The starting design is an antibody Fv that sits against a Streptomyces ferredoxin, with its heavy chain (HC) mostly on loops and its light chain (LC) on helices.

Target: MSSYRVEGDADQCIAAHQCSAVAPALFDHDEYGVVVVRDQEPAEELRESAEYAARICPSQAIRVLSPGS

Starting Fv: VH: QVQLQQSGPGLVKPSQTLSLTCGISGDSVSSSKVLWNWLRQSPSRGLEWLGRTMYHRRWYNDYAVSMKSRITINPDTSRNQFSLQLNSVTPEDTAVYYCARIRLDPEKGASDGFDVWGRGTLVTVSS VL: QSVLTQPPSASGTPGQRVTISCSGSSSNSRLILVNWYQQVPGKPPKLLIYYDDKRPSGVSDRFSGSKSGTSASLAISGLQSEDEADYYCEAYYDSSDIIVFGGGTKLTVL

This is the structural model for those sequences.
């Protein structure tokens, strides 16, 4: 059961390749380079990679949300 | 062809602010899917990424964790340039400073590497 | 000092194949989207390899990159005297900063 959510904003995303390379279980990119979130409620062991993907995103298109946020 | 022209003083006293400017020709500081970066290189610390600025609907900046408290990078669209300010310098900030570009757009031959570099500016921090 | 470890030096004779390694400090952290740069003394770095194993236009196919999870390699085949330079790896490395570099390898052509 996930204790956090992952959201991606396709309109802000300019680095989907980088996000999908950092966290391939969570992100993919379509043929136009737009981010696709594969798992919005990931297992806890994926949290660090989700947070790193959000941190490296130059347009802040990835958000990692905890309960009460 | 894209070229980056660096300018700024080569000598700065301890506790002062280091200021450098990178002028861009052949591209725009507000170009979509382009990251504009500052780096430095010294014998003791090697190559270090300092931070970046980019435009996508608004301006975004990212800074190296070690630099966040002292660094500012500002774009200037009217002059087509971007600047580095590093506050409270010490002799450990002595280095060759570089500006460099990353392109993220796959349709324009994106590499996510630093594909264009300025020639470097040696900045010495000394009394 | 450097988050990514490279041997400080490497050497070979003309015509040989030389490899330069790049690895992180933690065996559980991965190198992501590895880039390689060549730096001739007095000049800025030049991009040689991006996305682990891709070459920019104008870079000789004597240069190749590879990656196996926690380490990466730059290979130079048919070694030439003009290959004498410093070589740096750069990557995302999820236990540290956004962009991190190796300490560099000085390649000598004997």
């Amino acid at each position: 059961m996930s204790s956090y959510r992952v959201e991606g904003d396709a309109d802000q995303c300019i680095a989907a390749h980088q996000c999908s390379a950092v966290a391939p279980a969570l992100f993919d990119h379509d043929e136009y380079g737009v981010v696709v979130v594969r798992d919005q409620e990931p297992a806890e062991e994926l949290r660090e990679s989700a947070e790193y993907a959000a941190r490296i995103c130059p347009s802040q298109a990835i958000r990692v949300l905890s309960p009460g946020s | 062809q894209v070229q980056l022209q660096q300018s700024g003083p080569g000598l700065v006293k301890p506790s002062q602010t280091l200021s450098l400017t990178c002028g861009i020709s052949g591209d725009s500081v507000s170009s979509s899917k382009v990251l504009w970066n500052w780096l430095r290189q010294s014998p003791s610390r090697g190559l270090e990424w300092l931070g970046r600025t980019m435009y996508h609907r608004r301006w975004y900046n990212d800074y190296a964790v070690s630099m966040k408290s002292r660094i500012t990078i500002n774009p200037d669209t009217s002059r087509n340039q971007f600047s580095l300010q590093l506050n409270s310098v010490t002799p450990e900030d002595t280095a060759v400073y570089y500006c460099a570009r990353i392109r993220l757009d796959p349709e324009k031959g994106a590499s996510d590497g630093f594909d264009v570099w300025g020639r470097g500016t040696l900045v010495t921090v000394s009394s | 000092q450097s988050v990514l470890t490279q041997p400080p030096s490497a050497s070979g004779t003309p015509g040989q194949r030389v490899t330069i390694s790049c690895s992180g400090s933690s065996s559980n952290s991965r190198l992501i989207l590895v880039n390689w740069y060549q730096q001739v003394p007095g000049k800025p770095p030049k991009l040689l390899i991006y996305y682990d194993d891709k070459r920019p236009s104008g870079v000789s196919d004597r240069f190749s990159g590879s990656k196996s999870g926690t380490s990466a390699s730059l290979a130079i085949s048919g070694l030439q005297s003009e290959d004498e330079a410093d070589y740096y790896c750069e990557a995302y490395y999820d236990s540290s900063d956004i962009i991190v570099f190796g300490g560099g390898t000085k390649l000598t052509v004997l």

Numbering is sequential along each chain, and residues without HC or LC belong to the target. The HC gathers around Ile14 and Pro58, while the LC covers Gln18, Ala21, Val22, Tyr52 and Ile56. All structures and outcomes here are computed predictions, untested by experiment. Each mutant is built on and compared with the baseline, the best design so far.

The first mutant has valine in place of LC Ile32, which rests on Ala21 and Val22. It ranks about the same, and the baseline stays. Valine reaches both residues, so the extra carbon seems dispensable.

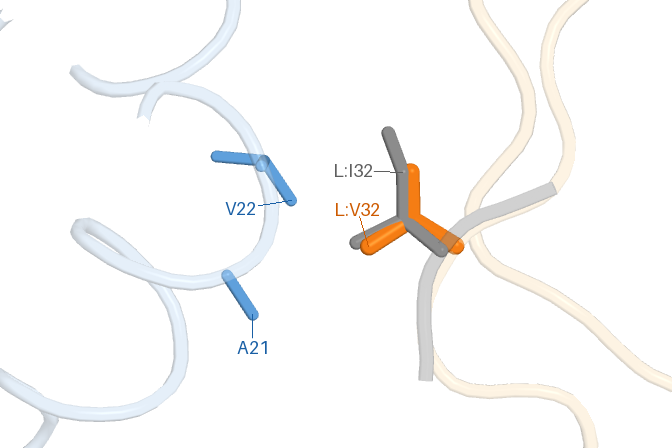
Valine in place of LC Ile32 by Ala21 and Val22, with the old side chain gray, the new one orange and target residues blue. The close-ups each come from a single predicted structure, whose polar contacts are dashed; the text counts only contacts that most of the models share.

Next comes glutamate in place of LC Tyr92, whose ring lies against Gln18, Tyr52 and Ile56. This is predicted to bind worse. Glutamate cannot be placed reliably; a charge probably suits this largely nonpolar patch poorly.

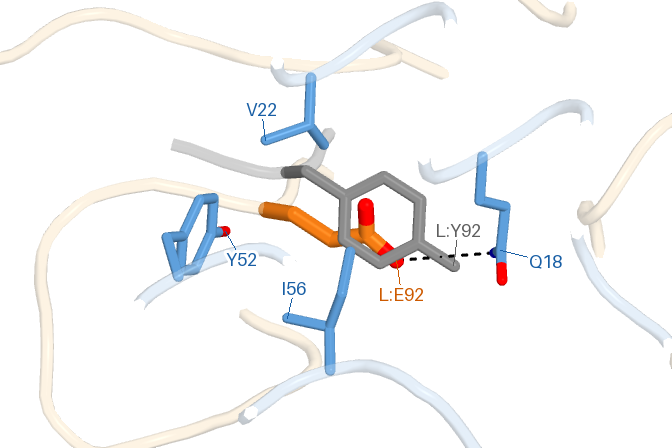
Glutamate in place of LC Tyr92, with Gln18, Val22, Tyr52 and Ile56.

One mutant combines phenylalanine in place of HC Tyr60, phenylalanine in place of LC Asp94 and proline in place of LC Ile98. The tyrosine contacts Pro58 through Gln60 and hydrogen-bonds to Gln12 and the Ser59 backbone, the aspartate grazes Tyr52, and the isoleucine touches Ile56. The combination is predicted to improve binding and becomes the baseline. HC Phe60 gives up the hydrogen bonds but keeps Ser59 and Gln60. LC Phe94 spreads over Val22, Glu48, Ser49 and Tyr52, LC Pro98 meets Arg55 and Ile56, and HC Asp62 gains a salt bridge to Arg55. Broader helix coverage may explain the gain, though the edits are not separated here.

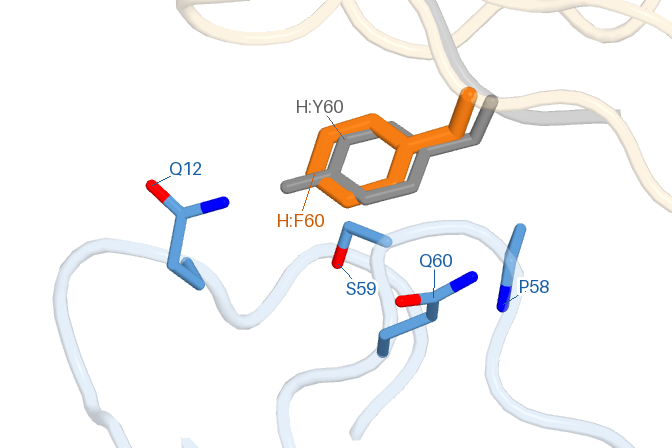
Phenylalanine in place of HC Tyr60, with Gln12, Pro58, Ser59 and Gln60.

Glycine then goes in place of both LC Ile32, on Ala21 and Val22, and LC Tyr93, whose backbone hydrogen-bonds to Tyr52. The mutant ranks far worse. Both glycines only brush the target and the hydrogen bond disappears, suggesting lost packing and looser loops.

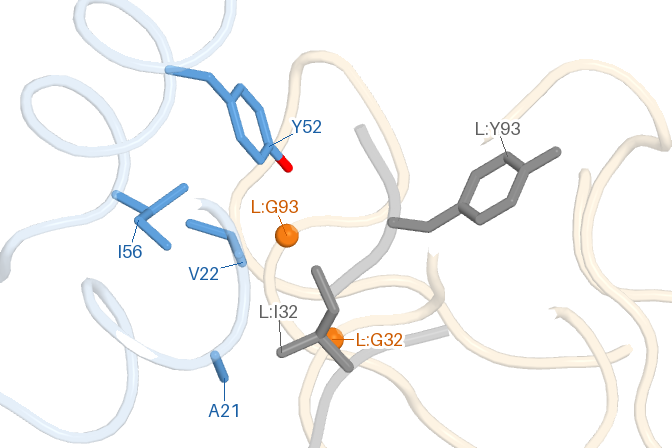
Glycines in place of LC Tyr93 and LC Ile32, with Ala21, Val22, Tyr52 and Ile56 and the old binder laid onto the new pose.

Another mutant has only glycine in place of LC Ile32, the cover for Ala21 and Val22. It is predicted to bind far worse. Glycine scarcely reaches Val22, and LC Tyr92 loses Val22 and Tyr52, so a side chain here probably supports the neighboring ring too.

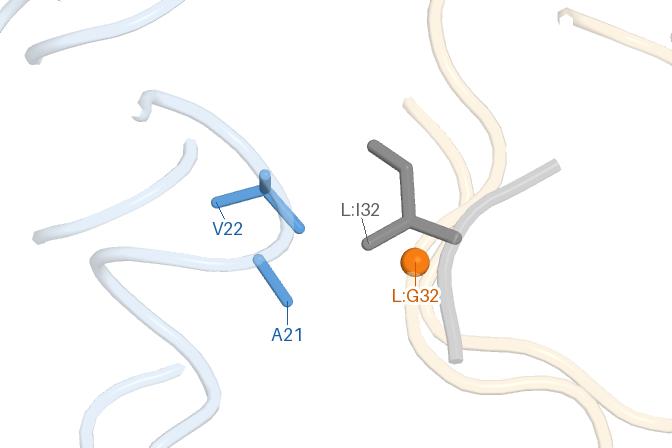
Glycine in place of LC Ile32, with Ala21 and Val22.

Glycine in place of HC Asp112, which touches Gln18, comes with alanine in place of LC Asp97, which forms a salt bridge with Arg55 and a backbone hydrogen bond to Tyr52. The pair is predicted to impair binding severely. Those interactions vanish, as do backbone bonds from HC Tyr63 and LC Ser96 to Arg55. Unraveling the network around Arg55 is a plausible cause, but the glycine may contribute.

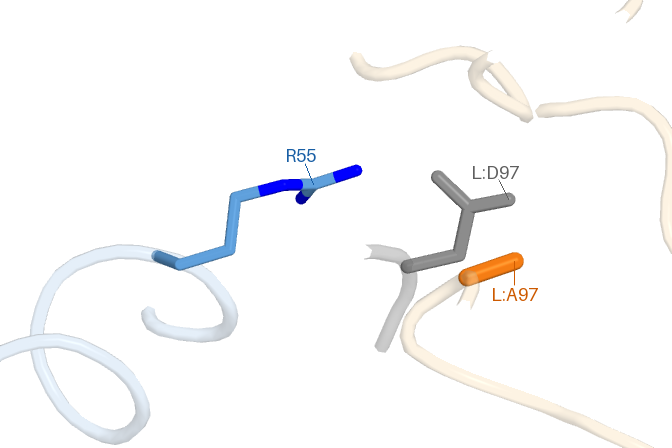
Alanine in place of LC Asp97, with Arg55.

Next is aspartate in place of LC Tyr93, which holds Tyr52 through its backbone. This ranks better and is carried forward. The bond persists, and LC Phe94 adds its own backbone bond to Tyr52, perhaps because the loop settles more favorably.

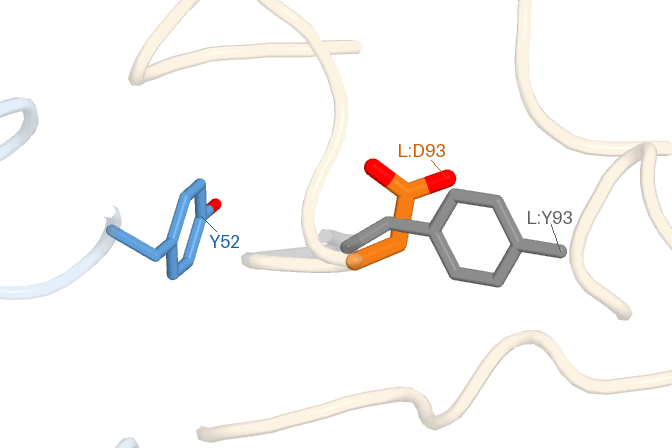
Aspartate in place of LC Tyr93, with Tyr52.

Lysine in place of HC Arg57, a salt-bridge partner of Asp11, is paired with glycine in place of HC Leu104, which leans on Ile14. The mutant is predicted to bind far worse. Neither new residue has a dependable position. Since lysine keeps the charge, lost leucine packing is a reasonable suspect, though not an isolated one.

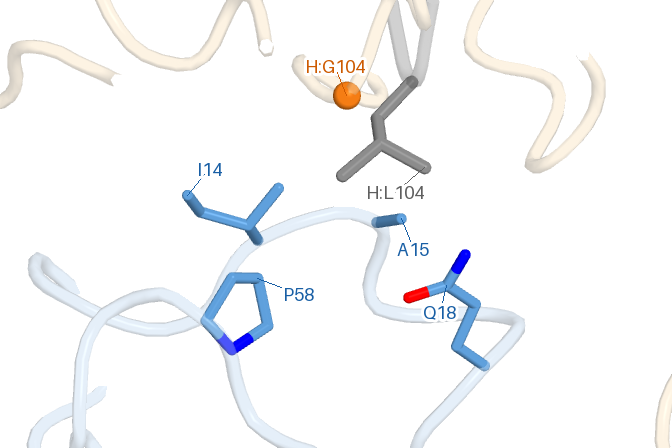
Glycine in place of HC Leu104, with Ile14, Ala15, Gln18 and Pro58.

The following mutant has proline in place of HC Leu35, on Pro58; isoleucine in place of LC Leu33, on Gln18 and Ala21; and histidine in place of LC Tyr92, on Gln18, Val22, Tyr52 and Ile56. It ranks worse. Proline and isoleucine keep their partners, but histidine misses Gln18 and Val22, and HC Leu104 leaves Ile14. The smaller, more polar ring may be responsible, or proline may distort its loop.

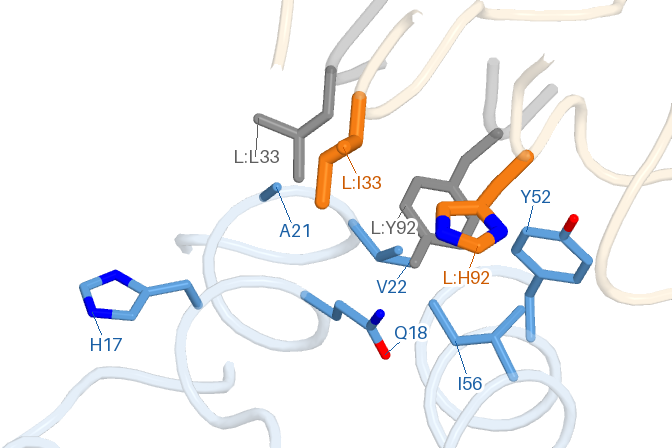
Histidine in place of LC Tyr92 and isoleucine in place of LC Leu33, with His17, Gln18, Ala21, Val22, Tyr52 and Ile56.

Asparagine in place of HC Asp112, on Gln18, joins serine in place of LC Leu33, on Gln18 and Ala21. Predicted binding is essentially unchanged, and neither edit is kept. Both contacts fade, while LC Tyr92 gains a hydrogen bond to Gln18 that may compensate.

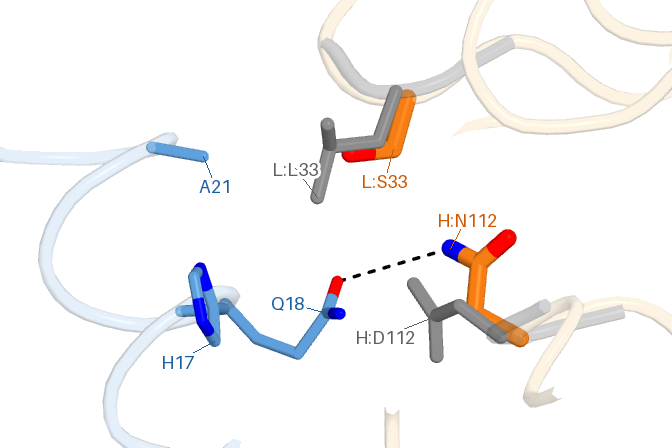
Serine in place of LC Leu33 and asparagine in place of HC Asp112, with His17, Gln18 and Ala21.

Then comes serine in place of HC Met54, which spans Ile14, Pro58 and Ser59. It ranks level with the baseline, which stands. Serine only skims Pro58, so the methionine's packing apparently contributes little.

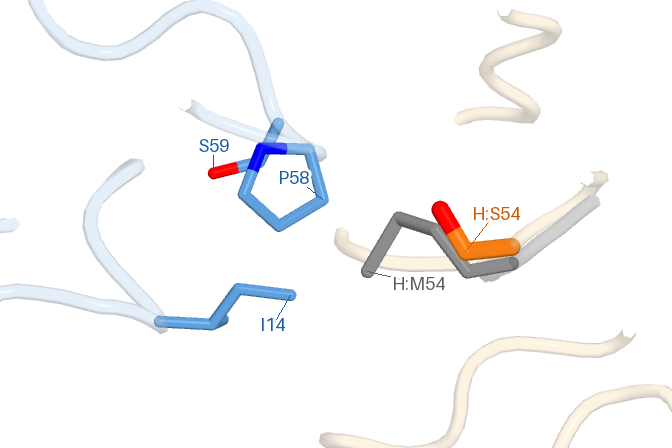
Serine in place of HC Met54, with Ile14, Pro58 and Ser59.

Phenylalanine in place of HC Leu35 enlarges a side chain resting on Pro58. It is predicted to impair binding. The ring reaches Ile14 as well as Pro58, so the contacts do not explain the result; crowding is one possibility.

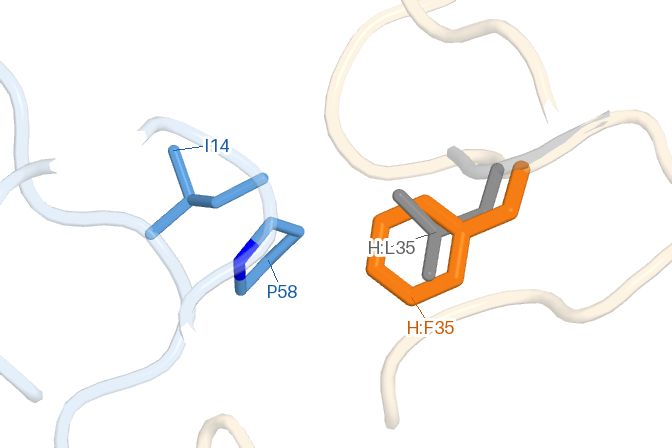
Phenylalanine in place of HC Leu35, with Ile14 and Pro58.

Valine in place of LC Ile32, on Ala21 and Val22, returns alongside phenylalanine in place of LC Tyr92, on Gln18, Val22, Tyr52 and Ile56. This mutant is predicted to bind better and becomes the baseline. Both positions keep their partners, HC Leu104 gains Pro58, and LC Arg30 hydrogen-bonds to the Val22 backbone. Valine alone was neutral on an earlier baseline, hinting that shedding the hydroxyl suits this patch, though the edits may cooperate.

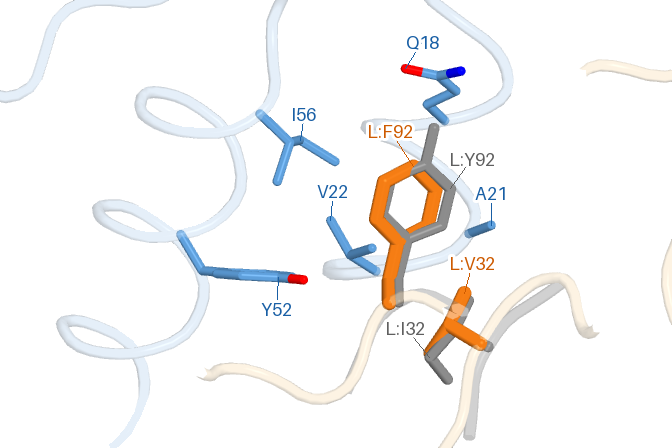
Phenylalanine in place of LC Tyr92 and valine in place of LC Ile32, with Gln18, Ala21, Val22, Tyr52 and Ile56.

Aspartate in place of LC Phe94 restores the starting residue where the ring covers Val22, Ser49 and Tyr52. The reversal ranks worse. Aspartate keeps Tyr52 and the backbone bond to it but loses Val22 and Ser49, suggesting that the ring's breadth matters.

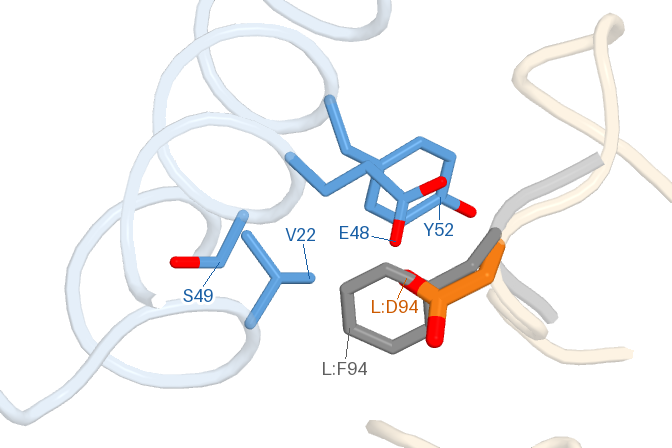
Aspartate in place of LC Phe94, with Val22, Glu48, Ser49 and Tyr52.

Arginine in place of HC His56, which touches Gln12 and Ile14 and bonds to the Asp11 backbone, comes with leucine in place of LC Phe92, on Gln18, Val22, Tyr52 and Ile56. Together they are predicted to bind worse. Arginine keeps the Asp11 bond and adds one to Gln12 but trades Ile14 for Ser59, while leucine misses Gln18 and Tyr52. Either loss could be the cause.

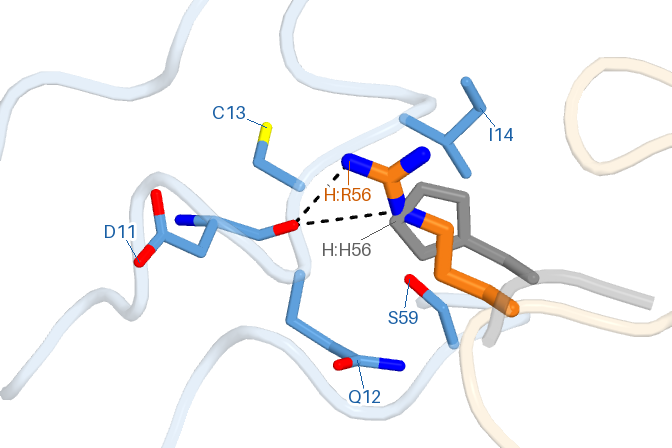
Arginine in place of HC His56, with Asp11, Gln12, Cys13, Ile14 and Ser59.

Methionine goes in place of HC Leu104, which lies on Ile14 and Pro58. The ranking hardly moves, and leucine stays. Methionine keeps both partners and adds Ala15, so either nonpolar chain seems adequate.

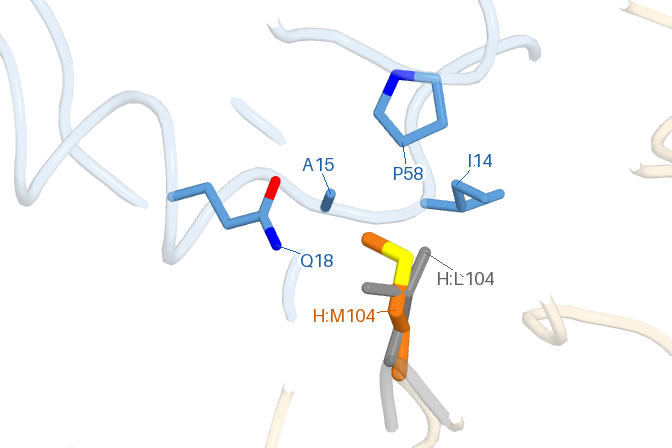
Methionine in place of HC Leu104, with Ile14, Ala15, Gln18 and Pro58.

Phenylalanine in place of HC Val34, which has no lasting target contact, accompanies tyrosine in place of LC Asp93, backbone-bonded to Tyr52, and aspartate in place of LC Phe94, on Val22, Ser49 and Tyr52. The set is predicted to impair binding. HC Phe34 stays clear of the target and LC Tyr93 keeps the bond, but LC Asp94 loses the ring's packing and sits near Glu48. That aspartate also ranked worse alone, and here charge repulsion may add to the cost.

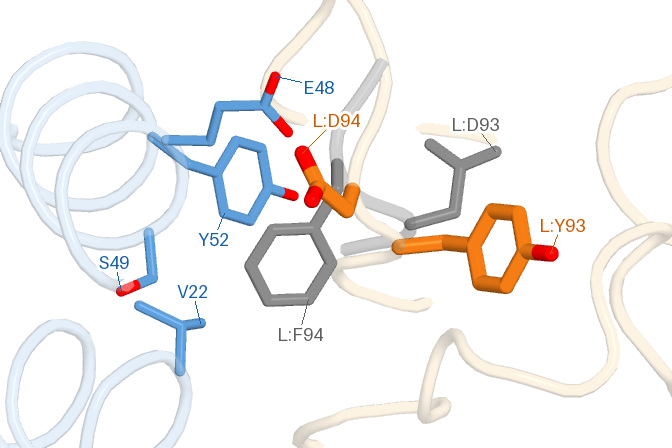
Aspartate in place of LC Phe94 and tyrosine in place of LC Asp93, with Val22, Glu48, Ser49 and Tyr52.

The best design therefore carries HC Phe60 with LC Val32, Phe92, Asp93, Phe94 and Pro98. It is predicted to bind far better than the start, through a confidently modelled interface.

Final Fv: VH: QVQLQQSGPGLVKPSQTLSLTCGISGDSVSSSKVLWNWLRQSPSRGLEWLGRTMYHRRWFNDYAVSMKSRITINPDTSRNQFSLQLNSVTPEDTAVYYCARIRLDPEKGASDGFDVWGRGTLVTVSS VL: QSVLTQPPSASGTPGQRVTISCSGSSSNSRLVLVNWYQQVPGKPPKLLIYYDDKRPSGVSDRFSGSKSGTSASLAISGLQSEDEADYYCEAFDFSSDPIVFGGGTKLTVL

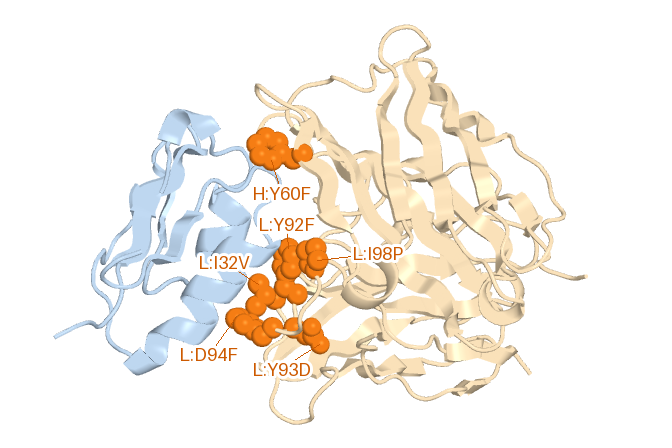
The final complex, with the target pale blue, the binder pale orange and side chains that differ from the start as orange spheres.

The predictions favor nonpolar cover on the helical patch around Ala21, Val22, Tyr52 and Ile56: phenylalanine at LC 92 and LC 94, supported by valine or isoleucine at LC 32. They favor aspartate at LC 93, with the loop's backbone bonded to Tyr52, and appear to favor keeping LC Asp97 and HC Asp62 beside Arg55. On Ile14 and Pro58, they prefer leucine at HC 35 and accept leucine or methionine at HC 104, while HC 54 tolerates a small side chain. They argue against glycine at LC 32, acids at LC 92 or LC 94, a bulky ring at HC 35 and, less certainly, stripping the side chain from HC 104.